Client: The target is UPF0250 protein LF41_1822, from Pseudomonadota: MEIKSDNPDHGFQFPGTFELSAMGAADKDLQAELPKLLMAAGIDVVHESVSWKHSSNGKYVSVRIAFKADSREQYDAAHAALRAHPEVKWTL

The starting minibinder is: MSAEARSRLDDMVAEFPKLSPEDKKIFLSWIMFEVRESRSMKGLFSQLTPGDKKAFVQRLREKAKGIPASALDELEAFLNQ

The two are predicted to dock like this:
Amino acid sequence: MEIKSDNPDHGFQFPGTFELSAMGAADKDLQAELPKLLMAAGIDVVHESVSWKHSSNGKYVSVRIAFKADSREQYDAAHAALRAHPEVKWTL
Amino acid sequence: MSAEARSRLDDMVAEFPKLSPEDKKIFLSWIMFEVRESRSMKGLFSQLTPGDKKAFVQRLREKAKGIPASALDELEAFLNQ
């Protein structure tokens, strides 16, 4: 038996399908804008995966998007694209 | 822990003190929601030892102006399930 360790590859085996979530202003249509932003960056968005939930006070919306990536670089590009949006406050 | 996990935790800790008290509570709730609901976030946190999780929460406690300690206790209990 090989030495057990936490498996950092649970979401990071390439190629694969990955998720990112971004939270930002609820009144900026981020649920429509962020999938478009990823597609414009060349990211293969899984369109049926897009979901969102408003924060308890209604000020923010969290948008979760799944996408296919062939490499760590492509995953990082998707993450950077979301973080670059001026109305995105946080990513997870 | 992986370099990606360290970077993600560091980003969260860096952002936290910039938030108003209300937004801090929203952010903590969002972390718990995403760890529960997102395969990627569940995977990231599953690679952390109990010590890593405690250290992460302690870093947030040090920056938790304006919110009760019980909010951080809740996060810590959740992560250690």
């Amino acid at each position: 038996m090989e030495i057990k360790s936490d498996n950092p590859d649970h979401g990071f085996q390439f190629p694969g399908t990955f998720e990112l979530s971004a939270m930002g202003a609820a009144d900026k249509d981020l649920q429509a804008e962020l999938p478009k932003l990823l597609m414009a960056a060349g990211i293969d968005v899984v369109h049926e995966s897009v979901s969102w939930k408003h924060s308890s006070n209604g000020k923010y919306v969290s948008v979760r998007i799944a996408f296919k990536a062939d490499s760590r670089e492509q995953y990082d590009a998707a993450h950077a694209a979301l973080r670059a949006h001026p109305e995105v406050k946080w990513t997870l | 822990m992986s370099a990606e996990a360290r970077s993600r935790l560091d980003d969260m800790v860096a952002e936290f003190p910039k938030l108003s008290p209300e937004d801090k509570k929203i952010f903590l709730s969002w972390i718990m929601f995403e760890v529960r609901e997102s395969r990627s976030m569940k995977g990231l946190f599953s690679q952390l030892t109990p010590g890593d999780k405690k250290a992460f929460v302690q870093r947030l406690r040090e920056k938790a102006k304006g919110i009760p300690a019980s909010a951080l206790d809740e996060l810590e209990a959740f992560l250690n399930q």

How does it sit?

Consultant: Every structure and every gain, loss or tie here is a computed estimate, not a measurement. Binder helix 1 runs past target R72, H79, W90 and L92. Helix 2 lies across the target's strands, meeting M23, K53, Y60 and R64, while the start of helix 3 reaches target E19 and L92.

Client: What is your verdict on binder S40->N in the opening round: a help, a hindrance, or neither?

Consultant: A predicted hindrance, so serine stays. In helix 3, it hydrogen-bonds to the backbone of target E19. Asparagine only grazes target E19 and Y75, and binder R39 also loses its backbone bond to E19, which may loosen this edge.

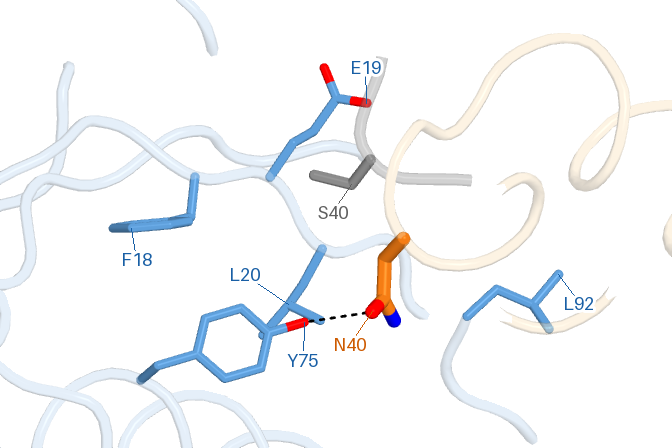
S40->N near target E19 and Y75, with the old side chain gray, the new one orange and target residues blue. Each close-up shows one of several predicted models, with close polar atoms joined by dashes; the description keeps to bonds found in a majority of the models.

Client: What would you expect E15->Q to do to binding?

Consultant: Probably strengthen it, so it is carried forward. This helix 1 residue still rests against target W90, but trades its hydrogen bond there for one to the target's T91 backbone and adds contact with R83. The amide can donate a hydrogen bond, unlike glutamate, which may explain the gain, though the binder also shifts and rearranges its salt bridges.

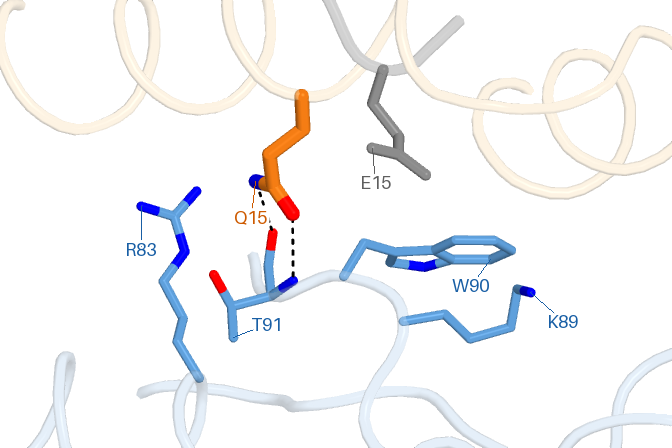
E15->Q beside target R83, W90 and T91.

Client: Would you classify S7->R as affinity-enhancing, affinity-reducing, or neutral?

Consultant: Neutral, as modelled, so S7 remains. Serine in helix 1 touches target F12, whereas arginine sits near the similarly charged target R72. A salt bridge from binder E4 to R72 appears, perhaps offsetting the repulsion.

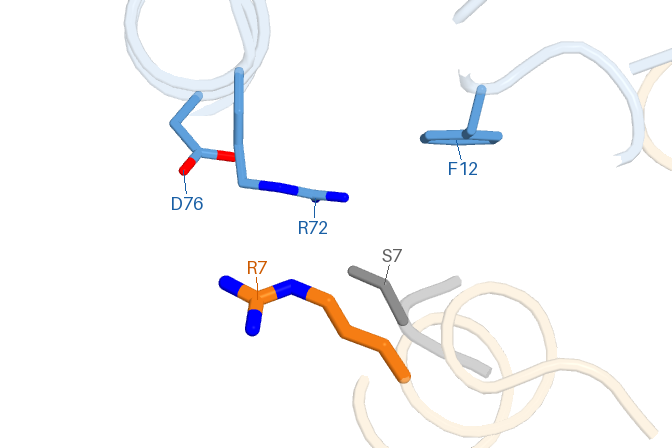
S7->R near target F12, R72 and D76.

Client: Does binding rise after Q15->Y?

Consultant: No, it is predicted to fall sharply, and glutamine stays. The tyrosine variant cannot be placed reliably, so its contacts are unknown. Possibly the ring is too bulky where glutamine reaches the backbone of target T91.

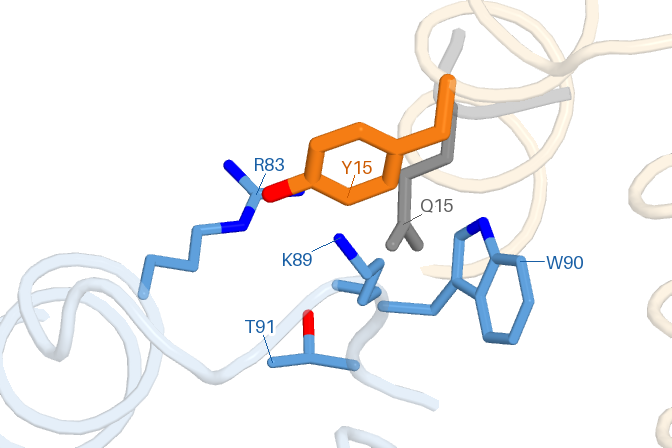
Q15->Y with target R83, W90 and T91.

Client: Does R8->W help or hurt?

Consultant: It hurts predicted binding and is dropped. Arginine in helix 1 hydrogen-bonds to the target backbone at E19 and L92. Tryptophan instead leans on target L20 and L92, and the binder moves. That packing seems a poor exchange for the polar anchors.

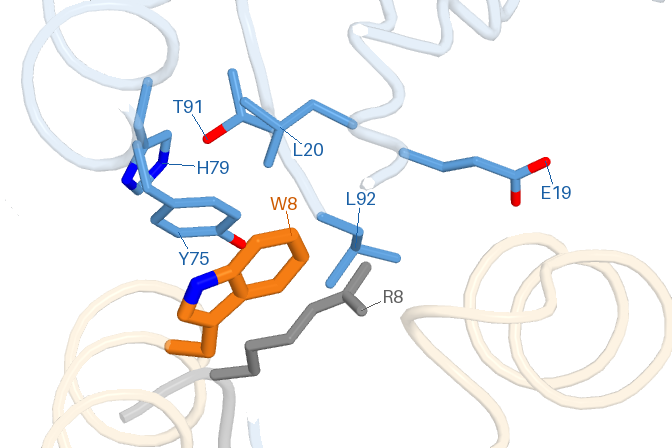
R8->W among target E19, L20 and L92.

Client: Is binding better after W30->E, or not?

Consultant: Far better, by prediction, making this the best design so far. Tryptophan in helix 2 lies against target M23, K53, S62 and L92, hydrogen-bonding to S62. Glutamate keeps the M23 contact and forms a salt bridge with K53. A smaller, polar side chain probably suits this partly polar surface.

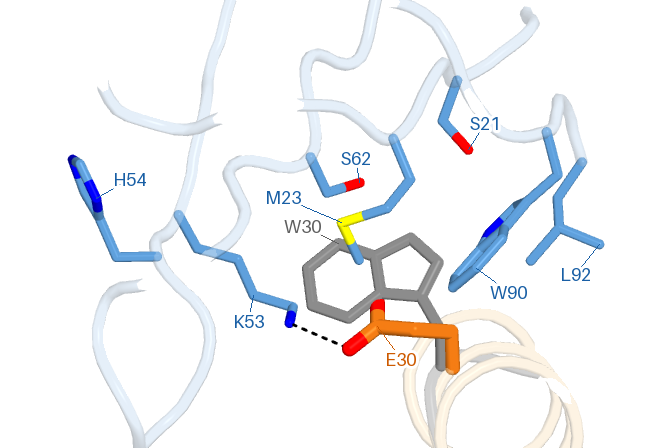
W30->E facing target M23, K53, S62 and L92.

Client: And your verdict on E30->K?

Consultant: A large hindrance in the predictions, so glutamate is kept. Lysine still touches target M23, but the salt bridge to target K53 is gone. A positive charge is probably unwelcome near that lysine.

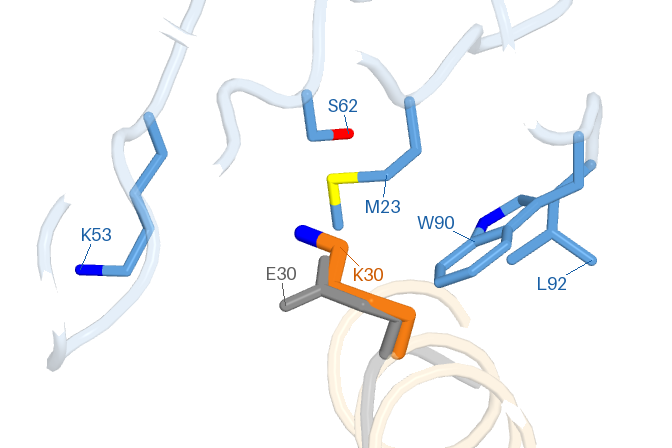
E30->K near target M23 and K53.

Client: What should E37->H do to binding, if anything?

Consultant: Probably nothing; the prediction hardly moves, and E37 stays. Either side chain only brushes target R64 from helix 2, so there seems little to gain or lose.

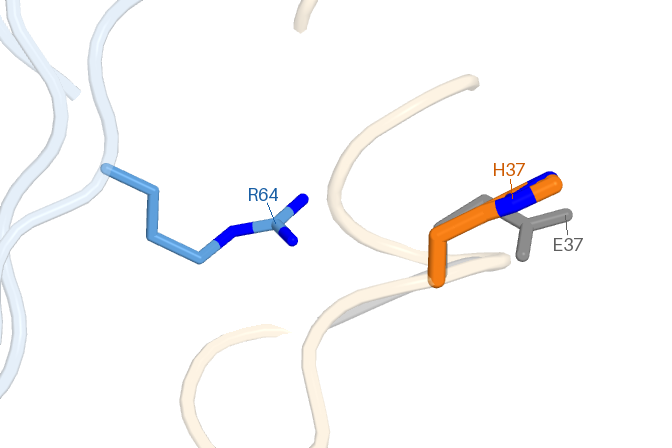
E37->H beside target R64.

Client: How would you classify D11->Q?

Consultant: Affinity-reducing, as computed, so aspartate remains. From helix 1 it forms a salt bridge with target R83. Glutamine hydrogen-bonds to R83 and touches target H79, but these neutral contacts apparently cannot replace the charge pair.

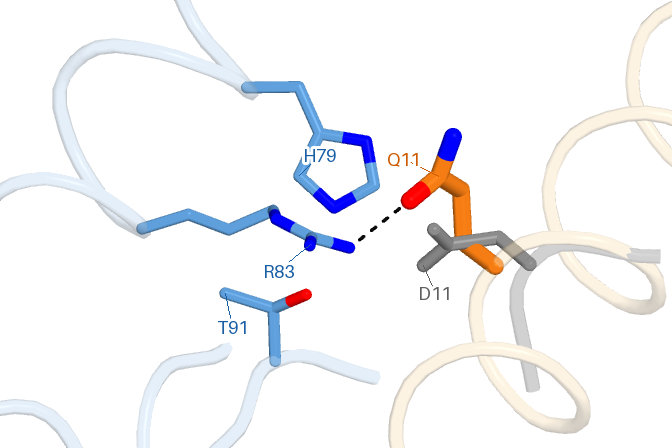
D11->Q with target H79 and R83.

Client: Does binding rise with S40->R?

Consultant: No, it is expected to stay about flat, and the substitution is set aside. Serine now rests on target E19. Arginine adds contact with target F18 and a hydrogen bond to the target's T17 backbone, without evident benefit.

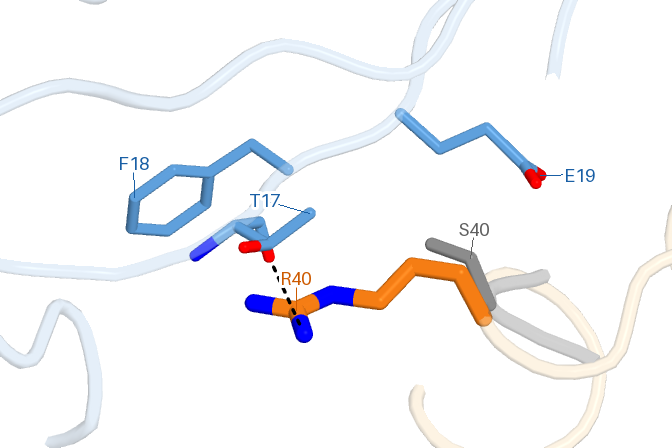
S40->R alongside target T17, F18 and E19.

Client: Does F27->S help or hurt?

Consultant: It hurts badly, by prediction, so F27 stays. This helix 2 ring covers target W90 and L92. Serine reaches only W90, and binder D23 and I26 lose their contacts with it too. The phenylalanine probably holds a hydrophobic cluster together.

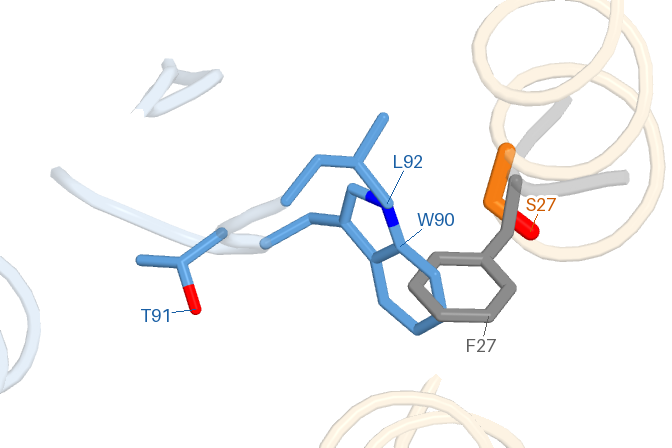
F27->S beside target W90 and L92.

Client: Is binding better after F27->Y?

Consultant: No, it is predicted to be worse, and phenylalanine stays again. Both rings meet target W90 and L92, so the contacts don't explain it. The added hydroxyl may be costly to bury.

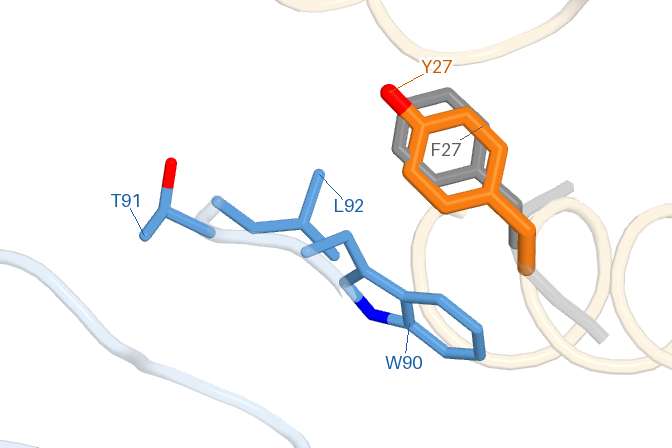
F27->Y beside target W90 and L92.

Client: Is E34->K a help, a hindrance, or neither?

Consultant: A major predicted hindrance, so it is dropped. Glutamate in helix 2 forms a salt bridge with target R64, despite lying near the acidic target E19. Lysine likely repels R64 instead, and binder R8 and S40 both lose their hold on E19.

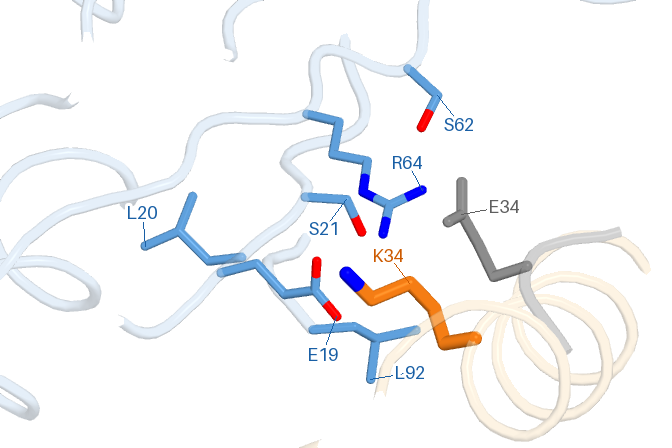
E34->K near target E19 and R64.

Client: What would you expect from S40->L?

Consultant: Probably weaker binding, as modelled, so serine remains. Leucine keeps the contact with target E19 and adds target F18. Arginine touches both without penalty, so those contacts alone don't account for the loss.

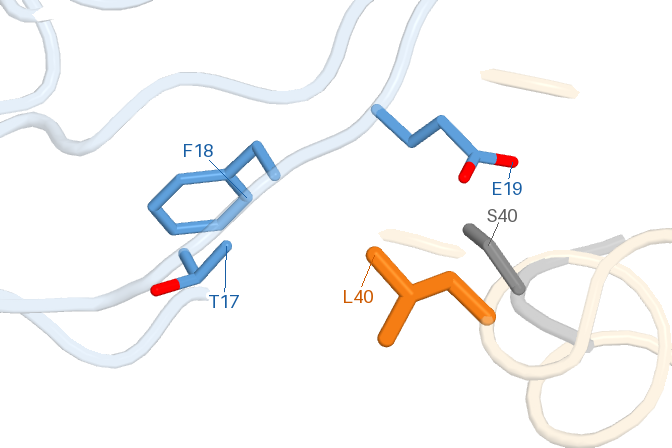
S40->L alongside target T17, F18 and E19.

Client: Is S7->M enhancing, reducing, or neutral?

Consultant: Neutral for predicted affinity, and it is not kept. Serine now touches target F12 and hydrogen-bonds to target R72. Methionine retains F12 and swaps the bond for packing against target Y75, seemingly an even trade.

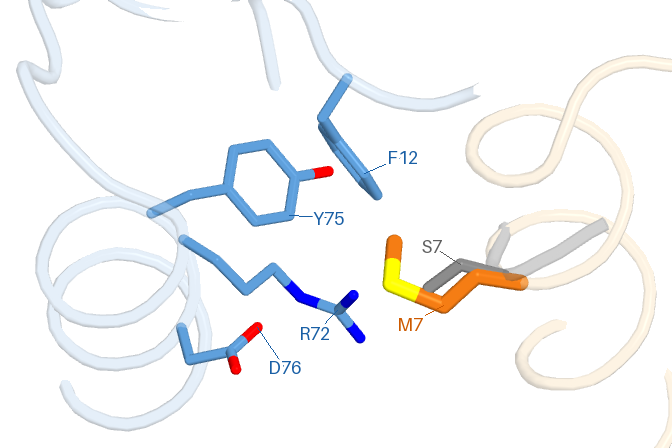
S7->M among target F12, R72 and Y75.

Client: Does binding rise after E30->H?

Consultant: Yes, it is predicted to rise, and this becomes the best design so far. Histidine gives up the salt bridge to target K53 but hydrogen-bonds to target S21 and W90 while nestling against M23, S62 and L92. Binder S38 also gains contact with target R64. A compact polar ring seems to combine packing and hydrogen bonding without tryptophan's bulk.

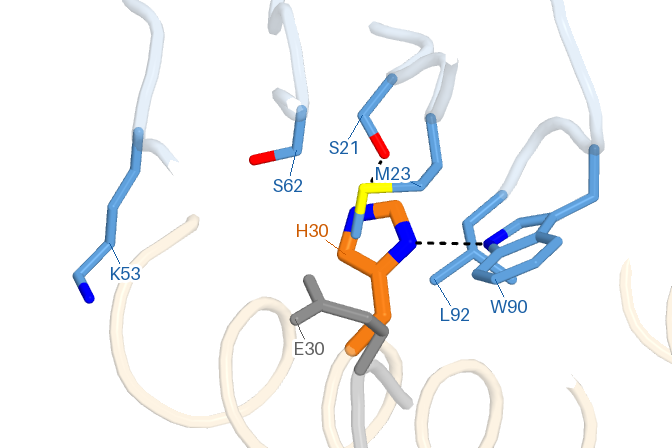
E30->H among target S21, M23, S62, W90 and L92.

Client: Does S2->N help or hurt?

Consultant: Neither, in the predictions, so S2 stays. This binder loop residue goes from skimming target G11 to resting against it, probably too peripheral a contact to matter.

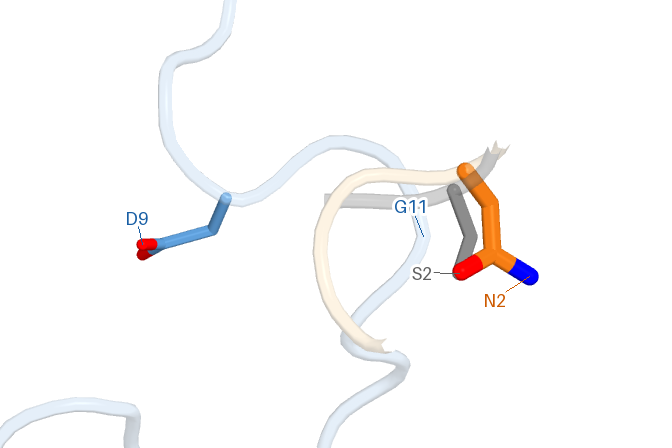
S2->N near target D9 and G11.

Client: Which design comes out on top?

Consultant: The one carrying E15->Q and W30->H. It ranks far above the start, with a confidently predicted interface.

Its sequence is: MSAEARSRLDDMVAQFPKLSPEDKKIFLSHIMFEVRESRSMKGLFSQLTPGDKKAFVQRLREKAKGIPASALDELEAFLNQ

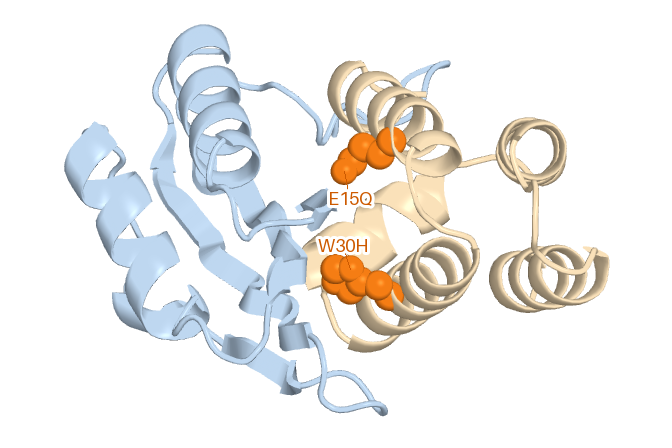
The whole complex, with the target pale blue, the binder pale orange, and binder Q15 and H30 as orange spheres.

Client: So what does this target want from a binder?

Consultant: The predictions favor hydrophobic cover for target W90 and L92, from binder F27 together with M12, L19, I26, I31 and M41. Beside that patch, binder position 30 does best with histidine, then glutamate.

Around it, they favor acidic binder residues at 11 and 34, facing target R83 and R64, and hydrogen-bond donors at binder R8 and Q15, reaching the target backbone at E19 and T91. Binder positions 2, 7 and 37 tolerate the substitutions tried, and nothing tried at 40 beats serine.

They argue against large aromatics at binder 8, 15 or 30, lysine at 30 or 34, glutamine at 11, serine or tyrosine at 27, and asparagine or leucine at 40.